# Pairing a minibinder with the strands of a winged helix regulator

A methionine near the target's N-terminus sat at the heart of this site, surrounded by hydrophobic side chains from two binder strands and a helix. The target was a bacterial winged helix family transcriptional regulator, and the binder was a 68-residue minibinder. All structures and binding outcomes here came from prediction rather than measurement.

Target sequence: MGKVMILSFSEDEEDVCQRMLQIISESPRFEGCNVLQVEKHLSIGGMKLNLAEKNVVIHGAEVMLTNREFEILYLLAQSPGRVFSKEQIYDIVWQEPYSGDYNIVMSHIRHIREKIEDNPGKPLYCRTAN

Starting binder: SSDVLKFLYIRFSEELSKEEAEKLVDQIQEISPKINVFFVDDNGNIFLAVNSDKDEIELAKKLLEKLQ

Co-folded model of the target and the binder:
């Protein structure tokens, strides 16, 4: 079988989490415990990205993206004040040697804007370097 | 509700069987019946999950991949 157990807690379960940490620290049965935090959703304005399902909800309506489109949008959403160039987006999202066709990034950006922006020509969520 | 989950990644001194893991779930649930619990085998696969929804299971799998 195995040697690993994972417990997960929401923010309103902090008291229970601390009781479990105390129990773990007092018992020789456990070698150790790492505490990790993971965002379940990423929210920007009226947009929510679900990391597990790779979907987007805008003003309560689900928007279907391809996996590549979601990865790009997620990158942008993690740093809402930062503007990325197409070269930076390619290097981070494709994670492979650059082939010289950054236009593939802008094609994905156009498709994302068409799906999520009220006005794709004046994007609020999917912004890139001018 | 919260958009953030806290995970306690707990390593035992000795391996647990599925039967031992099920008994431990009973003890944990006496503390709180709503606690989400996952047990992981030596290959990194989850072999028992309790009180967890689909989103939490997927997040736990991604966490395990990054810890390796």
């Amino acid at each position: 079988m195995g040697k690993v157990m994972i417990l997960s807690f929401s923010e309103d379960e902090e008291d229970v989490c601390q009781r479990m940490l105390q129990i773990i620290s007092e018992s020789p049965r456990f070698e150790g415990c790492n505490v990790l935090q993971v965002e379940k959703h990423l929210s920007i304005g009226g947009m929510k990205l679900n990391l597990a399902e790779k979907n987007v909800v805008i003003h309560g309506a689900e928007v279907m993206l391809t996996n590549r489109e979601f990865e790009i949008l997620y990158l942008l959403a993690q740093s809402p004040g930062r503007v990325f160039s197409k070269e930076q987006i390619y290097d981070i999202v494709w994670q492979e040697p650059y082939s010289g066709d950054y236009n593939i990034v802008m094609s994905h950006i156009r498709h994302i804007r068409e799906k999520i922006e009220d006005n794709p020509g004046k994007p609020l969520y999917c912004r890139t370097a001018n | 509700s919260s958009d953030v989950l806290k995970f306690l990644y707990i390593r035992f001194s000795e391996e647990l069987s599925k039967e031992e893991a099920e008994k431990l779930v009973d003890q944990i649930q006496e503390i709180s019946p709503k606690i989400n619990v996952f047990f992981v085998d030596d290959n990194g696969n989850i072999f028992l999950a309790v009180n967890s929804d689909k989103d939490e299971i997927e997040l736990a799998k991604k966490l395990l991949e990054k810890l390796q």

That methionine was target M5. The binder's first strand ran between target segments K3–F9 and E31–V38, while its second paired with target V4–S8. Each round mutated the reference, meaning the best design so far.

## The first strand and its neighbours

Round 1, R11→E with L16→R, modelled against the target: no real change in affinity. On the first strand, E11 traded a salt bridge to target E31 for a like-charge pairing, and loop residue R16 sat near target R29. Both kept their backbone hydrogen bonds, which may have mattered more than charge. The start remained the reference.

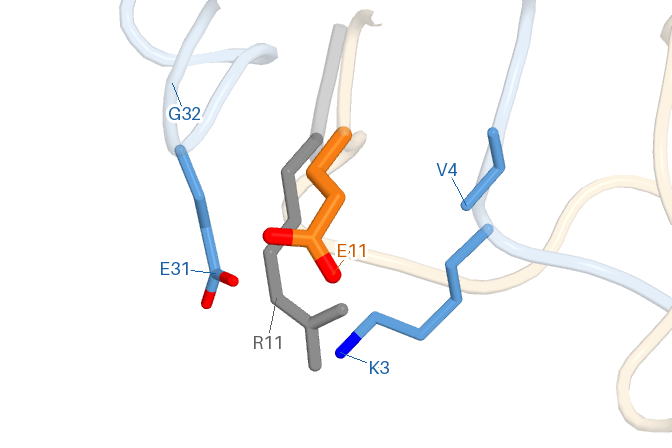
R11→E near target K3, E31 and G32, with the old side chain gray, the new one orange and target residues blue. Throughout, dashed lines are the polar contacts of just the one model drawn; the text counts only contacts that most of the models share.

When V4→M, F7→L and D42→E were applied in round 2, predicted binding persisted about unchanged. M4 reached further, to target V38 and E39, while binder L7 lost target I6 and E42 lost a backbone bond to target M1. None was kept.

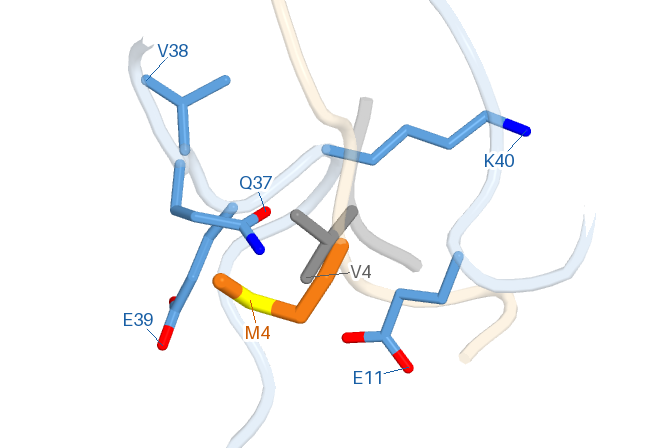
V4→M beside target E11, Q37, V38 and E39.

Round 3's K6→W and L16→T variant was predicted to bind about as strongly as the reference, and was set aside. W6 replaced the salt bridge to target E14 with packing against that residue and target F9, perhaps an even trade. T16 kept the backbone bond to target G2.

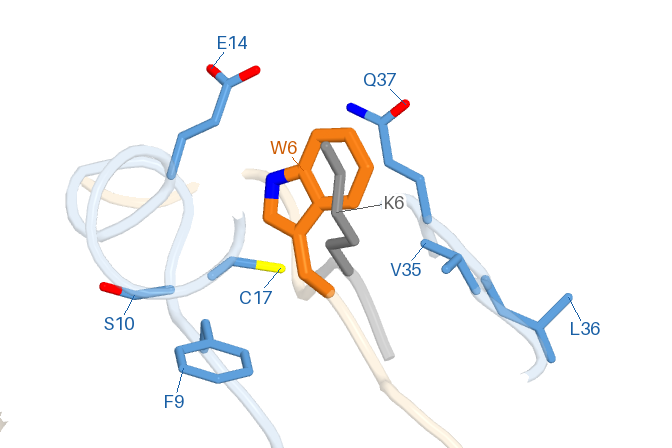
K6→W among target F9, E14, C17, V35 and Q37.

With S2→H, Y9→L and L59→R in round 4, predicted binding went down, so the reference stood. L9 exchanged target V4 for L36, and position 2 hardly engaged either way. On the second helix, R59 lost target K40 and L51. A charge may have suited that partly hydrophobic patch poorly, but it was not tested alone.

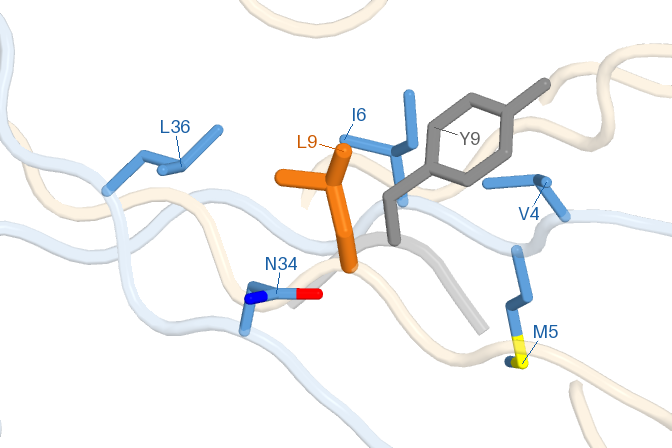
Y9→L near target V4, I6, N34 and L36.

According to the prediction, round 5's L5→Y and E15→D made the binder no better or worse at holding the target. Y5 swapped target S10 for A52, and D15 shifted from target G2 to M1 and R29. Contacts mostly just moved, and neither mutation was kept.

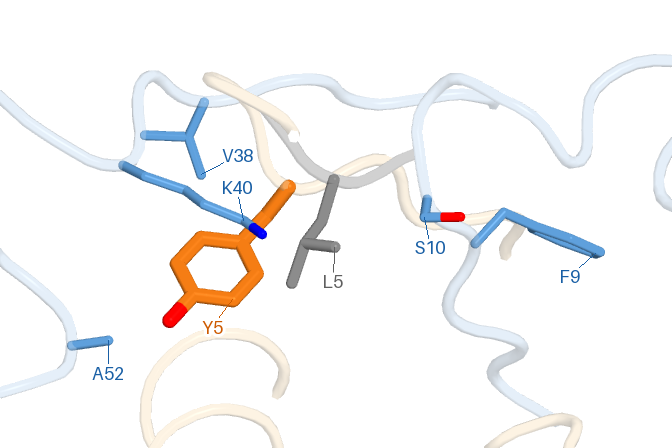
L5→Y beside target S10, V38, K40 and A52.

## The paired strands and the second helix

The V37→I and D55→S variant of round 6 brought no predicted gain or loss and was left behind. On the second strand, I37 covered target M5 and L7 just as valine had. S55 removed a negative charge near target E53 and hydrogen-bonded to the backbone of target A52, without evident benefit.

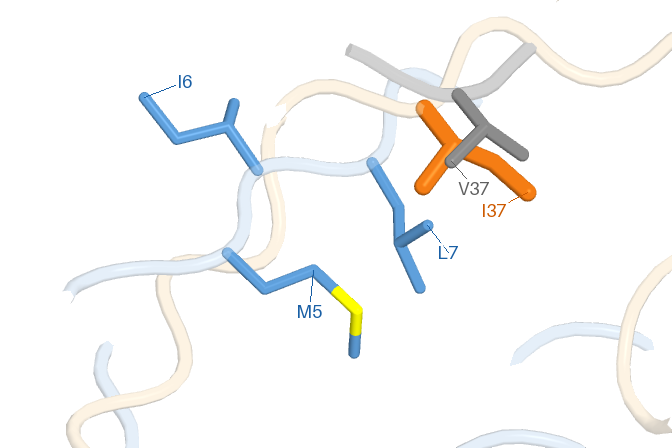
V37→I against target M5, I6 and L7.

Round 7, L5→R with F7→Y: essentially the same computed affinity, and the same reference. R5 left target K40 to hydrogen-bond with target S8. Y7 lost target I6, as leucine had, but stayed against target S8 and V38.

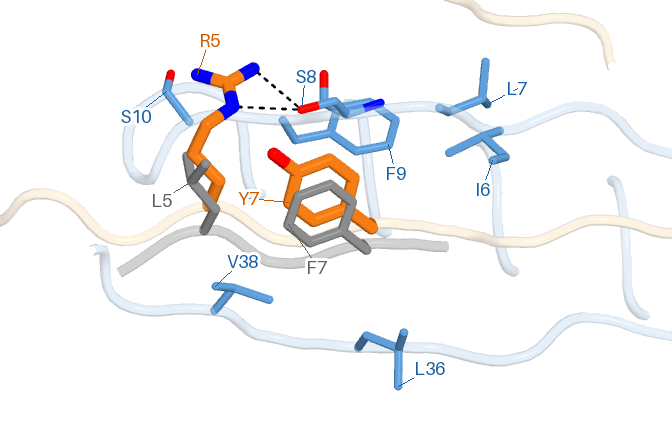
L5→R and F7→Y near target I6, S8, S10 and V38.

When round 8 applied Y9→L, E58→W and L59→F, modelled binding held level, and none was retained. Both new aromatics reached target Y74, while L9 lay against target V4 and L36. Leucine at position 9 was therefore probably not the whole explanation for round 4.

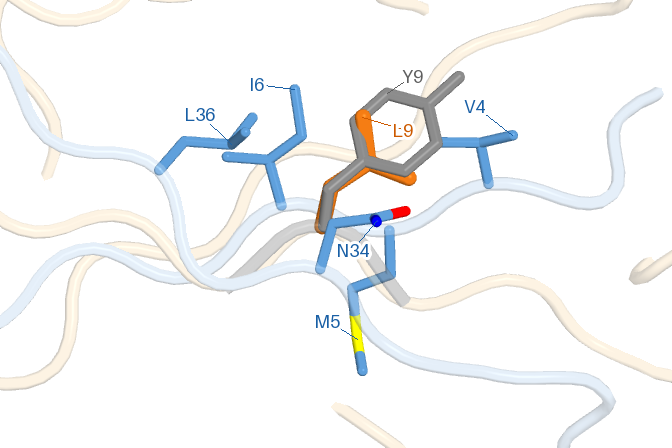
Y9→L near target V4, I6 and L36, with the old binder laid onto the new pose.

## The two ends of the first strand

Round 9's L5→A and S13→K variant was predicted to bind more strongly, and it became the reference. Serine had offered only hydrogen bonds, whereas K13 also packed along target P28, R29, F30 and E31. A5 lost target S10 but kept its backbone bond to target V38. Lysine's long side chain plausibly helped by covering the target loop, though the two mutations were never separated.

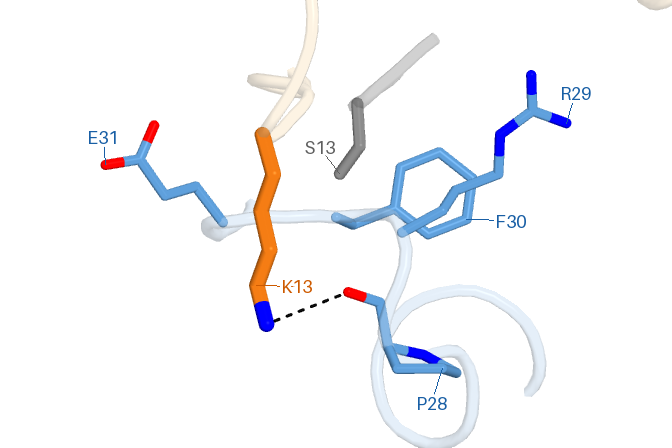
S13→K along target P28, R29, F30 and E31.

With A5→V and L24→F in round 10, predicted binding stayed put, as did the reference. V5 made the same contacts as alanine, and F24 on the first helix moved from target M5 to F30, one hydrophobic partner for another.

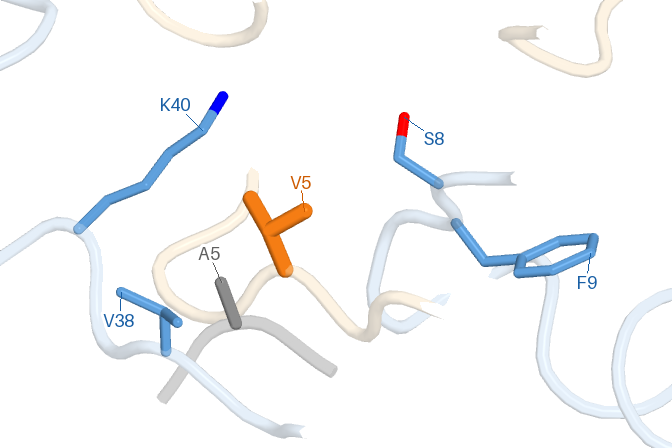
A5→V beside target V38 and K40.

By the prediction, round 11's A5→E and V40→Y made the binder worse at holding the target, and both were dropped. E5 gained a salt bridge to target K40 and a hydrogen bond to target S8, and Y40 retained valine's contacts. Binder Y9 lost target L36, among other shifts, but the contacts gave no clear explanation.

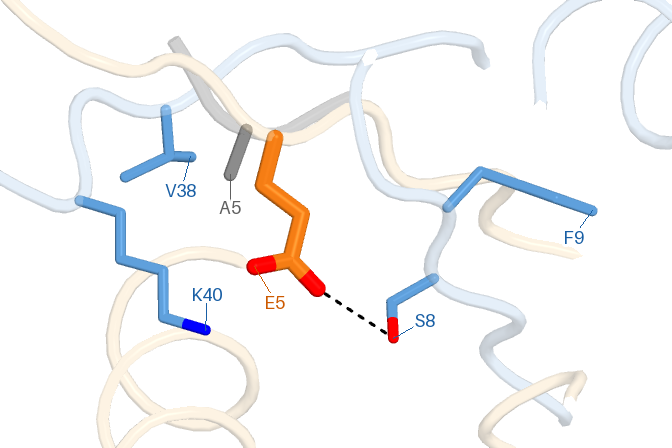
A5→E near target S8, V38 and K40.

## Along the central pairing

The D3→Y, F7→N and S32→N variant of round 12 was one to drop, predicted to bind far worse. Y3 moved its backbone bond from target K40 to H41, and N32 lost a hydrogen bond to target E13. N7 gained one to target S8, but put a polar amide against target I6 and V38. Since leucine and tyrosine had been tolerated there, lost hydrophobic bulk was a plausible cause.

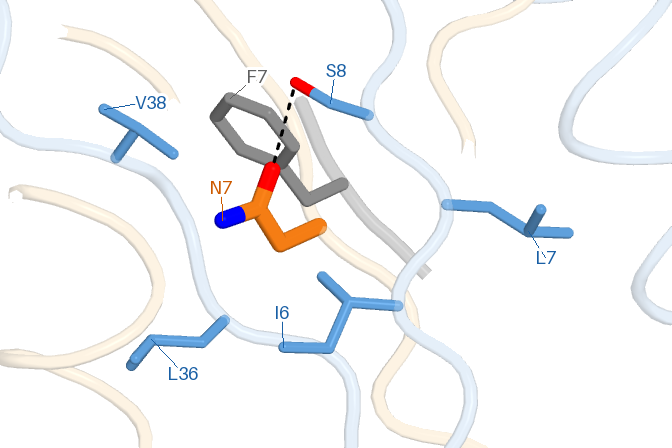
F7→N among target I6, S8, L36 and V38.

Round 13, R11→Y with D42→S: a loss in computed affinity, so neither stayed. Y11 added packing and a hydrogen bond to target N34, yet binder L8 and I10 lost target C17 and C33, respectively. S42 released target M1, as glutamate had without apparent cost in round 2. That pointed tentatively to the tyrosine disturbing its neighbours.

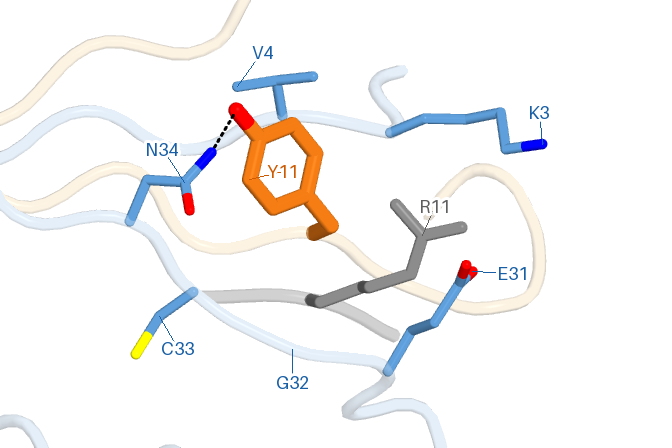
R11→Y near target V4, E31, G32, C33 and N34.

When Y9→I, I10→A and N36→H were applied in round 14, predicted binding strengthened, and all three joined the reference. I9 lay against target I6, N34 and L36, and its β-branched shape suited a strand. A10 gave up packing with target M5, L7 and C33 but still met target I24 and F30. H36 kept only its backbone bond to target S8. Smaller side chains at 9 and 10 may have let the strand settle better, as binder A5 gained a backbone bond to target F9, but no single mutation could be credited.

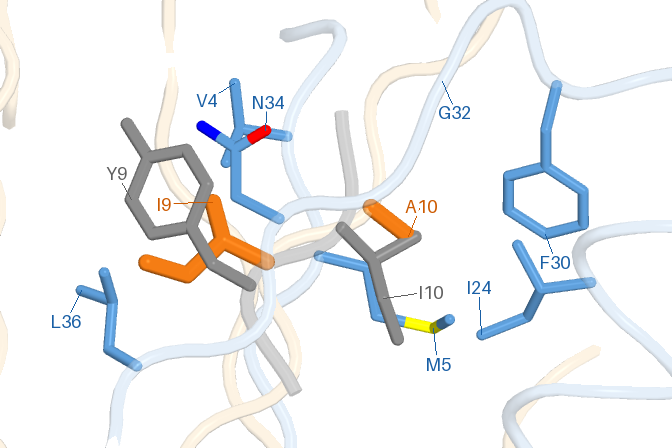
I10→A and Y9→I near target M5, I24, F30, N34 and L36.

## The strand and its flanking loops

Round 15's A5→V, F12→P and I28→P variant was expected to bind less strongly and was discarded. P12, lacking an amide hydrogen, lost the backbone bond to target K3, along with packing against target M5. In the first helix, binder P28 lost target M5 and M20. V5 lost its bond to target F9, but valine had been tolerated earlier, making the prolines likelier culprits.

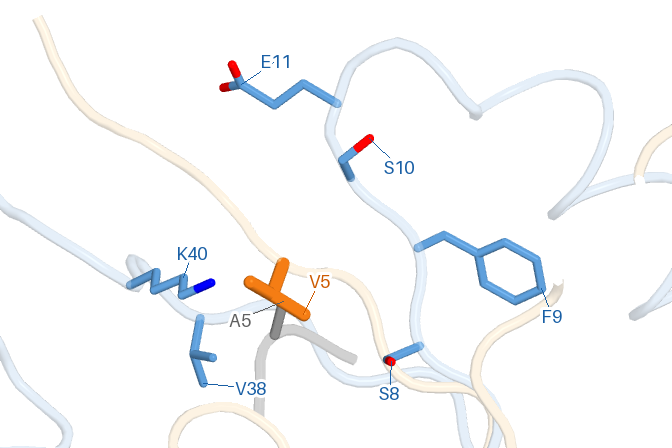
A5→V near target F9, S10, E11, V38 and K40.

In the prediction, round 16's E15→D, I28→L and D42→E left the binder's hold about the same. D15 lost target G2, L28 kept target M20 but not M5, and E42 only grazed target M1 and K3. The lost contacts seemed dispensable, and the reference was unchanged.

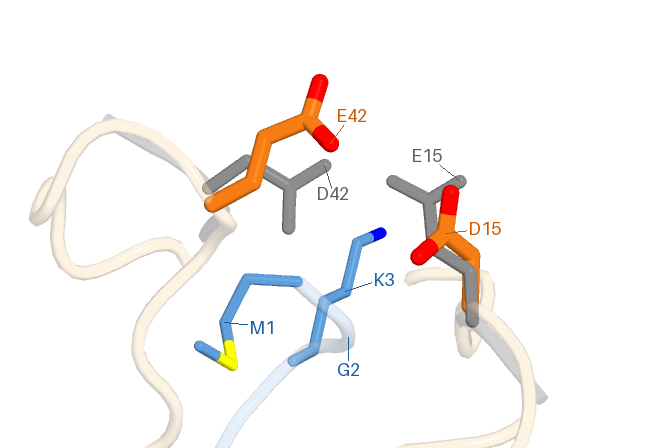
E15→D and D42→E near target M1, G2 and K3, with the old binder laid onto the new pose.

The I9→T and E14→Q variant of round 17 was dropped, with far weaker binding expected. Binder position 14 scarcely met the target before or after. T9 added a hydrogen bond to the backbone of target N34 but brought a hydroxyl beside target I6 and L36. Polarity in that hydrophobic patch was the likelier problem, and binder A5 also lost its pairing with target F9.

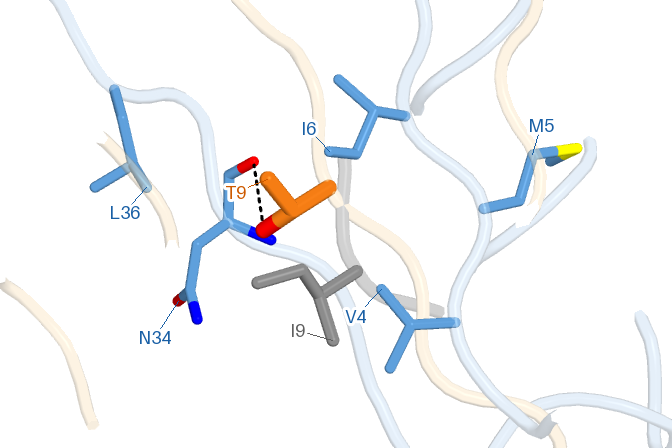
I9→T beside target I6, N34 and L36.

With V4→I, K6→P and F12→N in round 18, predicted binding went down sharply, and none was kept. I4 moved from target S8 to Q37 and E39. P6 lost the salt bridge to target E14, and N12 lost target M5. Tryptophan had given up that bridge without evident cost, so strand distortion by proline or loss of the F12 ring seemed more probable causes.

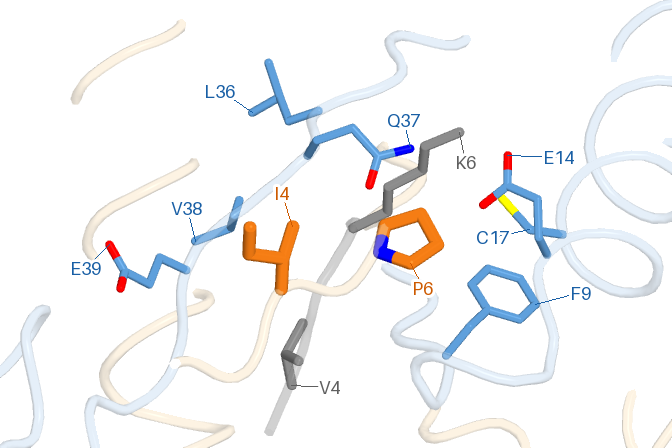
K6→P and V4→I near target F9, E14, Q37 and E39, with the old binder laid onto the new pose.

## The whole interface

The best design was the round 14 variant, carrying L5→A, Y9→I, I10→A, S13→K and N36→H. Its predicted binding was far better than the start's, and its interface was modelled with confidence.

Final binder: SSDVAKFLIARFKEELSKEEAEKLVDQIQEISPKIHVFFVDDNGNIFLAVNSDKDEIELAKKLLEKLQ

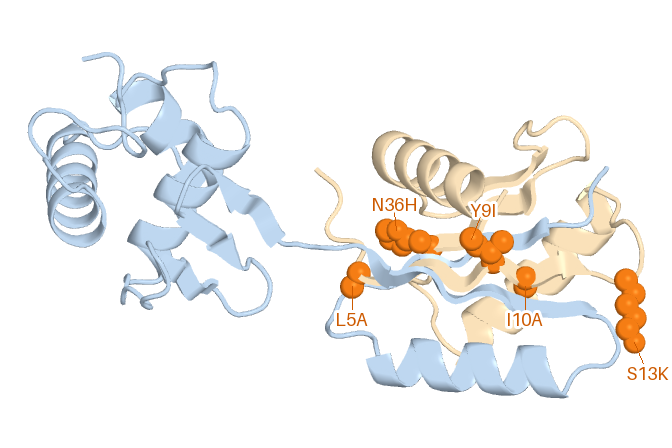
The final complex, with the target pale blue, the binder pale orange and side chains that differ from the start as orange spheres.

The predictions favored backbone pairing along binder positions 5–12 and 36–40, backed by hydrophobic side chains. Binder F7 and I9 covered the target's I6, L36 and V38 face, binder L8 reached target C17, M20 and L21, and binder F12, I28, V37 and F39 enclosed target M5. The favored combinations also placed alanine at 5 and 10, and a long lysine at 13 against the target's P28–E31 stretch.

Judging from variants with several mutations each, the predictions disfavored small polar residues at 7, 9 and 12, and proline in the first strand or first helix. An extra hydrogen bond or salt bridge was no guarantee of better predicted binding.